The target was a phage head-tail adapter protein: MALKAYRETLNDGFLQYGYKKTERSEEGKRIGEKFHEEGKLAYKVMSLRDSDYKVVGVLTTGLDVKVKTLYPPSFRKINKNKLKVLIDGIEYDVIKADHDSNKQYLFFYLQQAVKSRE

The starting design was a 72-residue minibinder: HLTSEERRERFIREMLARYYFNPLGKLERMKFELEELMEQSDGEDRKRYKFMYDSVKSIYDAYLRIYDRLKQ

Here is the predicted structure of the unmutated complex.
């Protein structure tokens, strides 16, 4: 009997997900932000379809990449507010983190965070 | 345009990376399944699942480190 639990082909690499956290000097001054990894996941890049743009509420802009991963059990309990994803050192904002009905797979809808202050 | 030697070296690195990458998918699945079993268990069953989880995670972490270095 084949279990429906897993897709075997998440083979595009590993991503990191987590949060940006404010760094402060010894005097309490804000000096920047640092990525704090919550976890790592094997991923597969998904083809973007018209329905994906509707999911994120934009026509053709703002959605750069969609990836599929396994759903880690700890993901049920994390704070999903302002979640970030790193792929090959490139930071993405998580526009939406969606899942299938059985929480076997996680889908990240990502926008590259290149518009930070210069 | 790669030279013949550069093509061989790249091929070997990709084969090694694949060798270490291929188990990572299964290890990741096992790690998450064991984490789920731990959350649903108590007492001695939970302790057994934690031991299995820690063991799988140790292997997973080692292979991921090697894979990352091969992909540099």

The site ran from the target's Asn11, Gly13 and Phe14, across strand residues Lys40, Leu41, Ala42 and Leu70, to Pro72, Pro73 and Arg76, with Tyr6 and Glu8 alongside. The binder faced it with two helices. All the structures and changes in binding we will discuss came from computation, and none from experiment.

## Variant 1

With the starting design as the baseline, we began on the first helix with p.Leu24Arg + p.Arg29Asp. Leu24 had rested against the target's Phe14, while Arg29 touched target Tyr6 and formed a salt bridge with Glu8. Predicted affinity fell sharply, and the binder could not be placed reliably. A charge beside Phe14, or repulsion from Glu8, may have been responsible.

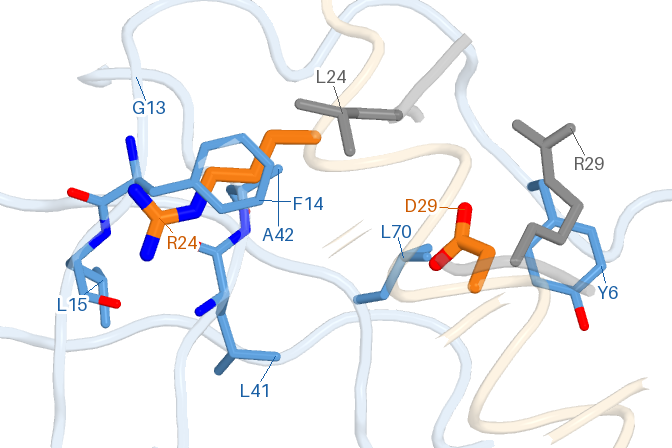
Here p.Leu24Arg + p.Arg29Asp is laid onto the baseline pose, with old side chains gray, new ones orange, and target residues, including Tyr6 and Phe14, blue. Each close-up shows one of several predicted models, with close polar atoms joined by dashes; the text goes by what most predictions agree on, which may be fewer bonds.

## Variant 2

Next came p.Phe21Trp + p.Phe32Asn. Phe21 had contacted the target's Leu10, Asn11, Gly13 and Phe14, and Phe32 its Leu41, Leu70, Pro72 and Pro73. The predicted effect was strongly negative, leaving no dependable arrangement. Tryptophan may have been too bulky, or asparagine too polar for that hydrophobic patch.

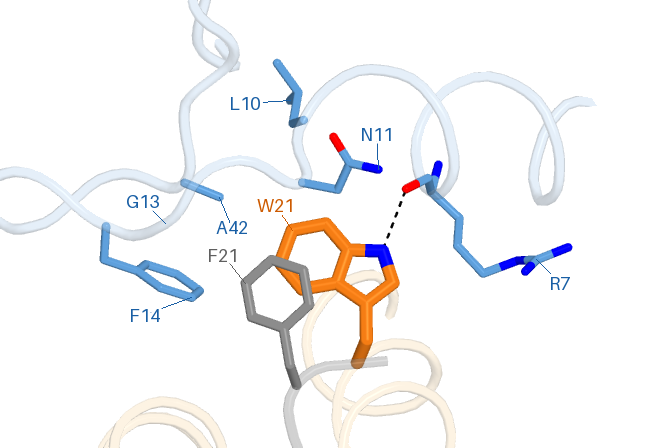
The p.Phe21Trp substitution is shown near target Asn11, Gly13 and Phe14.

## Variant 3

In p.Phe32Glu + p.Glu36Lys, the same phenylalanine changed along with Glu36, the salt-bridge partner of target Arg76. This variant was predicted to bind far worse, and its placement was uncertain. Plausibly, the hydrophobic patch disfavored a carboxylate, while Arg76 repelled the lysine.

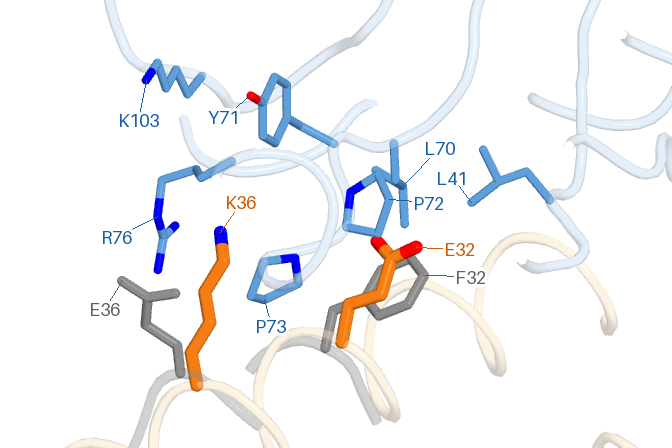
Here p.Phe32Glu + p.Glu36Lys is overlaid on the baseline pose beside target Leu70, Pro73 and Arg76.

## Variant 4

On the second helix came p.Tyr60Phe + p.Asp68Glu. Tyr60 had leaned against target Phe14, and Asp68 had no consistent partner. Predicted affinity rose, and this became the baseline.

Phe60 kept the Phe14 contact, Glu68 formed a salt bridge with target Lys40, and the binder's Arg29 gained a hydrogen bond to target Tyr105. Glutamate's extra methylene probably brought its charge within reach of the lysine, although removing the tyrosine hydroxyl may also have contributed.

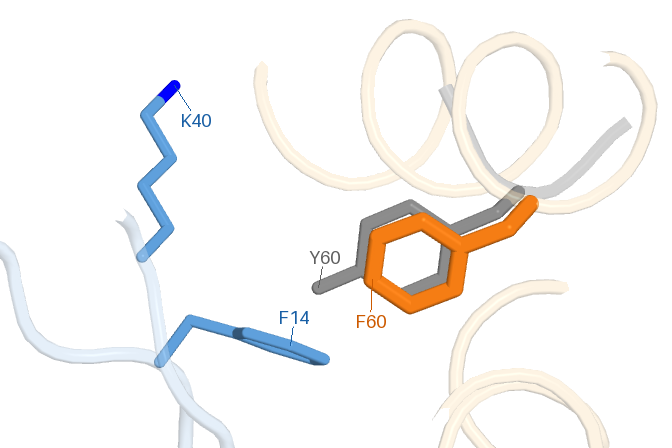
The p.Tyr60Phe substitution appears with target Phe14 and Lys40.

## Variant 5

The pair p.Phe21Met + p.Phe32Gln replaced the rings lying against the target's Asn11 region and Leu70 patch, respectively. Predicted affinity decreased steeply. With no trustworthy pose, either lost ring could have been the cause.

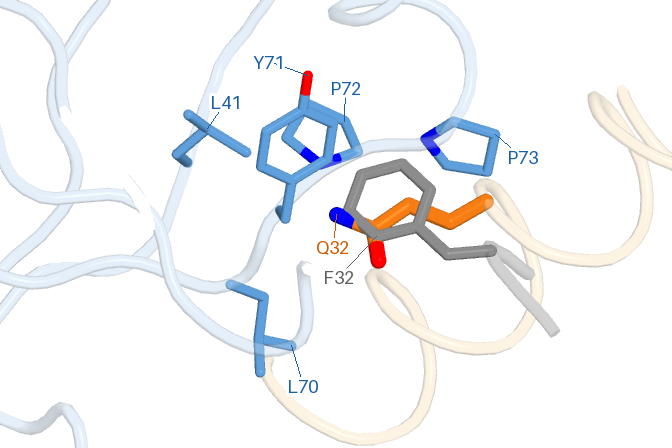
The p.Phe32Gln substitution is drawn among target Leu41, Leu70, Pro72 and Pro73.

## Variant 6

Then came p.Arg29Lys + p.Tyr67Arg. In this baseline, Arg29 touched target Leu70 and hydrogen-bonded to Tyr105, while Tyr67 grazed target Gly13 and Phe14. The pair was expected to hurt badly, and no clear binding mode emerged. Lysine kept the charge but perhaps lacked arginine's hydrogen-bonding geometry; alternatively, Arg67 suited its nonpolar neighbors poorly.

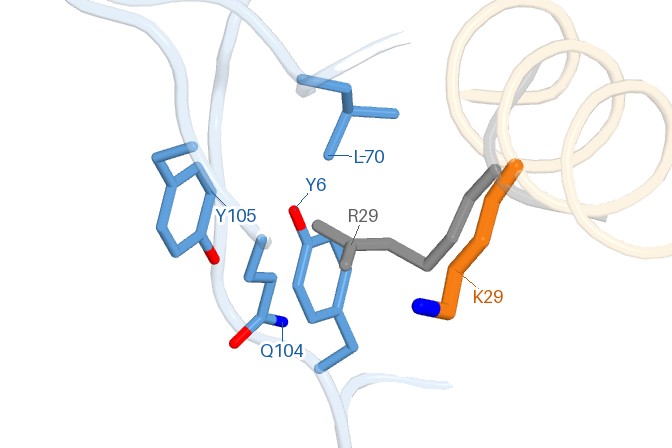
The p.Arg29Lys substitution is shown with target Tyr6, Leu70 and Tyr105.

## Variant 7

With p.Glu35Gln + p.Glu36Met, two acids became neutral. Glu35 had contacted target Pro73, and Glu36 had paired with target Arg76. Predicted affinity was essentially unchanged, so the baseline stayed. Both new side chains lay against Pro73, suggesting that the salt bridge was dispensable or that methionine's nonpolar contact made up for it.

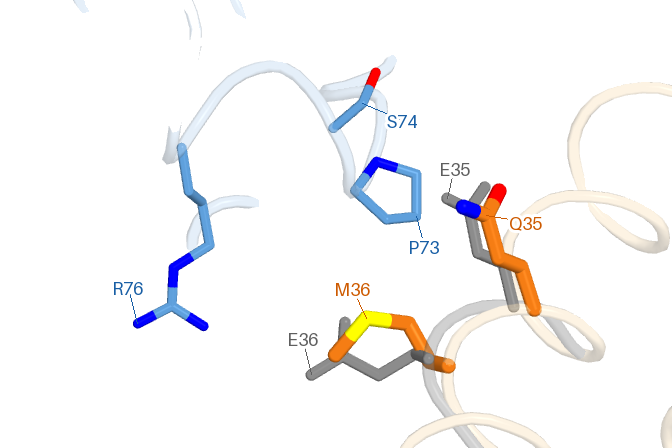
The pair p.Glu35Gln + p.Glu36Met appears beside target Pro73, Ser74 and Arg76.

## Variant 8

Both helices changed in p.Glu28Tyr + p.Leu64Phe. Glu28 had hydrogen-bonded to the target's Ala42 backbone and touched its Leu70, while Leu64 met target Phe14. Predicted affinity fell a long way, and the complex could not be modelled with confidence. Either larger ring might have crowded the interface, and tyrosine probably could not reproduce the backbone bond.

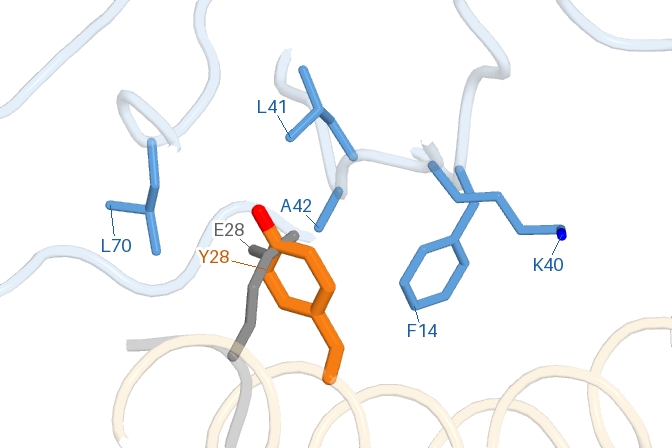
The p.Glu28Tyr substitution is drawn near target Ala42 and Leu70.

## Variant 9

In p.Asn22His + p.Arg29Met, Asn22 had no regular contact, whereas Arg29 had reached target Leu70 and Tyr105. The predicted effect was heavily negative. His22 brushed target Arg7, and Met29 lay instead against target Met1, Leu3 and Tyr6. Those contacts apparently could not replace arginine's, though histidine may have shared the blame.

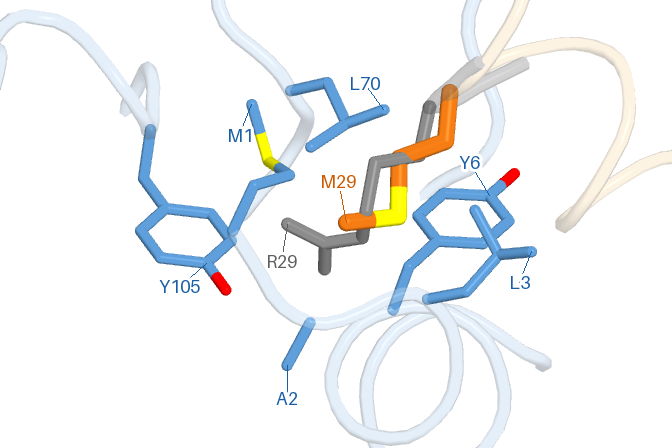
The p.Arg29Met substitution appears with target Met1, Leu3, Tyr6 and Tyr105.

## Variant 10

Next was p.Phe21Met + p.Ile59Pro. Phe21 had covered target Asn11, Gly13 and Phe14, while Ile59, in the second helix, made no lasting target contact. Predicted affinity increased, and both substitutions entered the baseline.

Met21 kept the same partners, Pro59 gained none, and the binder's Arg29 now hydrogen-bonded to the backbone of target Glu8. Flexible methionine may have fitted better, or proline, which tends to bend helices, may have adjusted the fold. The contacts did not settle which. Methionine's acceptance here did point toward Gln32 as the trouble in variant 5.

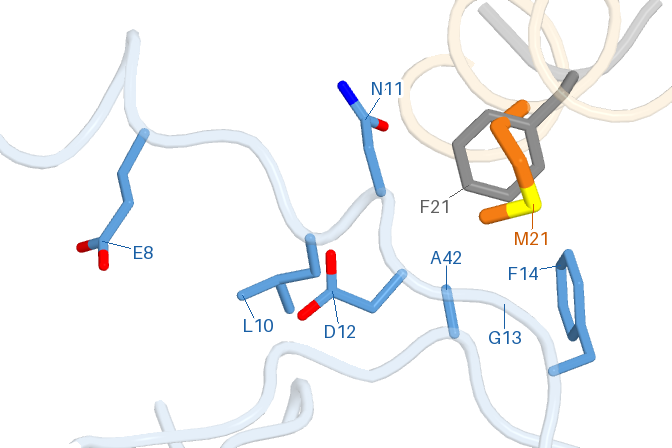
The p.Phe21Met substitution is shown with target Glu8, Asn11, Gly13 and Phe14.

## Variant 11

The pair p.Met21Glu + p.Phe32Ala altered that methionine beside target Phe14 and the ring over the target's Leu70 patch. It was predicted to bind much worse, without a reliable pose. Alanine probably left the patch uncovered, and glutamate may have been costly to bury.

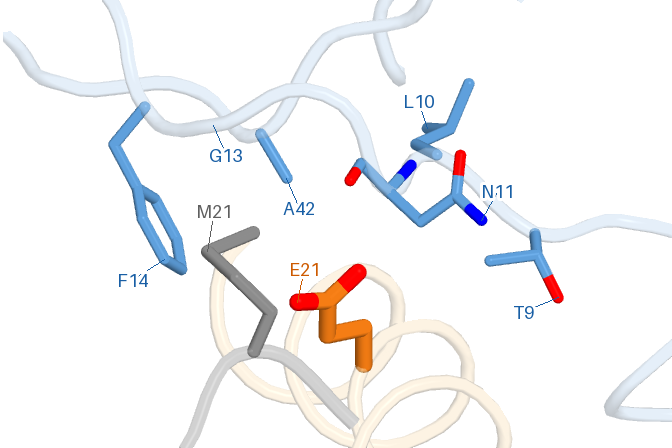
The p.Met21Glu substitution is drawn beside target Asn11, Gly13 and Phe14.

## Variant 12

In p.Glu36Tyr + p.Phe60Val, the old residues had engaged target Arg76 and Phe14, respectively. Predicted affinity decreased greatly, and the binder's position was unresolved. Since variant 7 had tolerated losing the salt bridge, the likelier causes were tyrosine's bulk or valine's short reach.

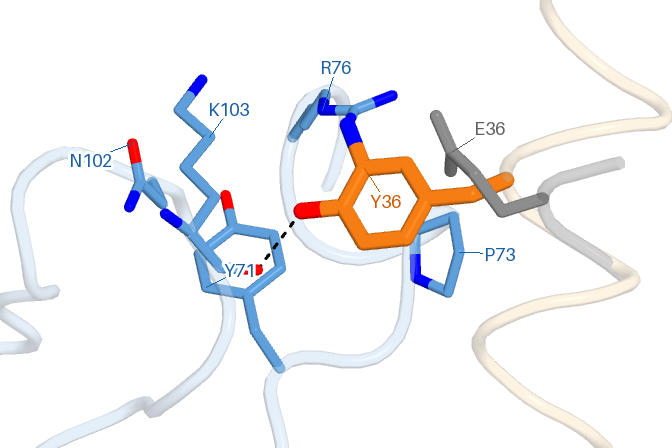
The p.Glu36Tyr substitution appears near target Pro73 and Arg76.

## Variant 13

Then p.Met21Phe + p.Leu24Tyr changed two residues that both touched target Phe14. This was expected to hurt severely, and no convincing complex resulted. Phe21 had been accommodated in earlier baselines, so crowding by Tyr24 seemed the better explanation.

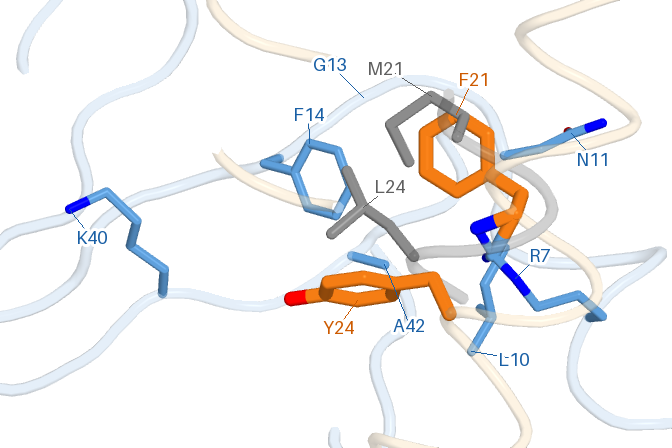
The pair p.Met21Phe + p.Leu24Tyr is shown around target Asn11, Gly13 and Phe14.

## Variant 14

With p.Phe32Gln + p.Glu36Ile, we returned to the ring on the target's Leu70 patch and the acid facing its Arg76. Predicted affinity fell steeply. Gln32 retained target Leu70 and Pro73 but lost Leu41 and Pro72, and Ile36 touched Pro73. The binder's Arg29 also lost its backbone bond. Poorer coverage of the patch was a likely cause.

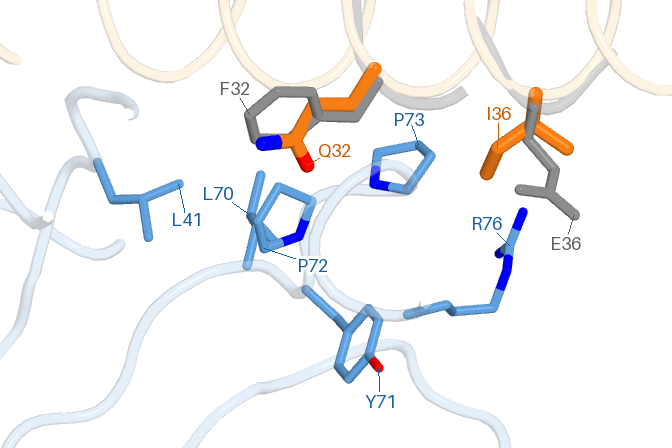
The pair p.Phe32Gln + p.Glu36Ile is drawn with target Leu70, Pro73 and Arg76.

## Variant 15

Next came p.Arg29Pro + p.Tyr67Phe. Arg29 had bonded to the target's Glu8 backbone and touched its Leu70, while Tyr67 met target Phe14. The predicted effect was negative. Pro29 kept only Leu70, and Phe67 contacted target Gly13 and Phe14. Proline could not donate the hydrogen bond, which may explain the loss.

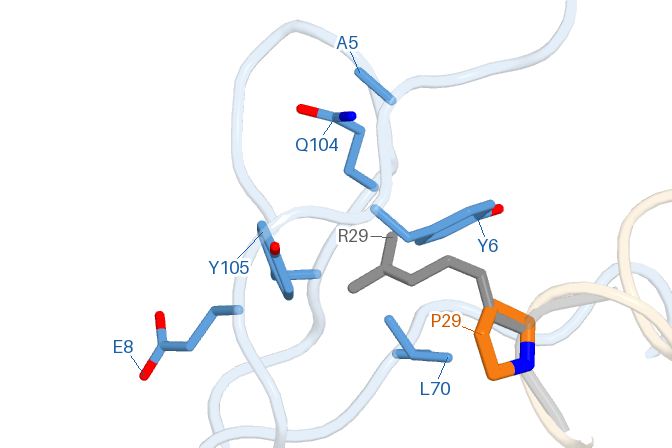
The p.Arg29Pro substitution appears with target Tyr6, Glu8 and Leu70.

## Variant 16

The pair p.Leu24Ile + p.Leu64Met exchanged two leucines that flanked target Phe14. The variant was predicted to bind far worse. Both replacements still touched Phe14, and Met64 also reached target Lys40. Elsewhere, however, the binder lost Glu28's packing against Ala42, Arg29's bond to Glu8 and Phe60's contact with Phe14. Small differences in shape seemed to have shifted the wider interface.

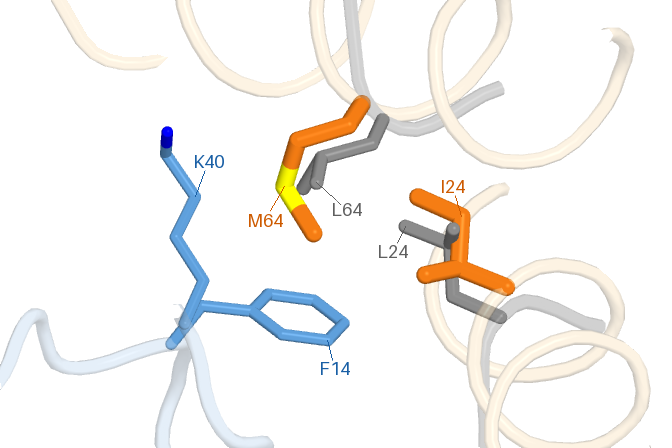
The pair p.Leu24Ile + p.Leu64Met is shown beside target Phe14 and Lys40.

## Variant 17

In p.Phe32Val + p.Glu39Met, Phe32 had spanned the target's Leu70 patch, while Glu39 only skimmed its Pro73 and Arg76. Predicted affinity decreased. Val32 reached Leu70 alone, and Arg29 lost its backbone bond. The binder's Met39 and Glu36 now met Pro73, and its Lys26 met target Tyr6, but these gains apparently could not offset the missing ring.

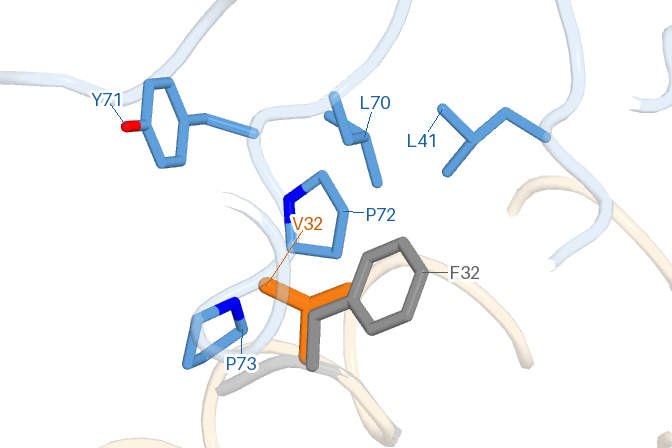
The p.Phe32Val substitution is drawn among target Leu41, Leu70, Pro72 and Pro73.

## The resulting design

The best design was variant 10, carrying p.Phe21Met + p.Ile59Pro + p.Tyr60Phe + p.Asp68Glu, and it was predicted to bind far better than the start: HLTSEERRERFIREMLARYYMNPLGKLERMKFELEELMEQSDGEDRKRYKFMYDSVKSPFDAYLRIYERLKQ

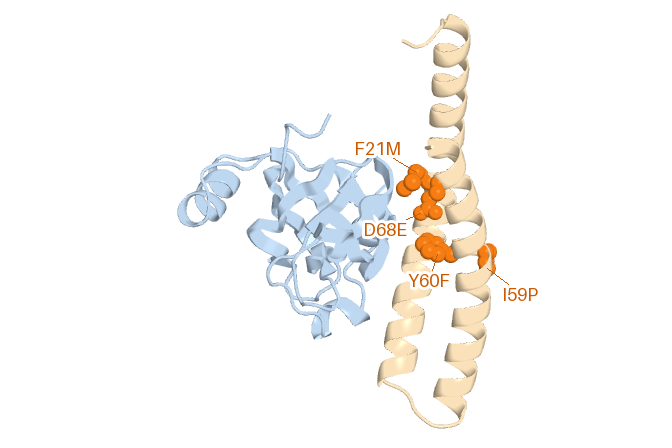
The whole final complex shows the target in pale blue and the binder in pale orange, with side chains that differ from the start as orange spheres.

So what did this target want? Because substitutions came in pairs, our lessons about single positions remained inferences.

The predictions favored two hydrophobic anchors. One was the binder's Phe32, spread across target Leu41, Leu70, Pro72 and Pro73; every variant with a smaller or polar residue there fared worse. The other was the binder's Met21, Leu24, Phe60, Leu64 and Tyr67, gathered around target Phe14, where shape seemed to matter as much as hydrophobicity.

Around these anchors, the predictions favored polar side chains with enough reach: Glu28 to the target's Ala42 backbone, Arg29 to its Glu8 backbone, and Glu68 to its Lys40. Binder positions 35 and 36 accepted glutamine and methionine without gain. The changes to avoid, by these predictions, were giving up Phe32 or Arg29, bringing charge or extra bulk against target Phe14, and reshaping the binder's leucines beside it.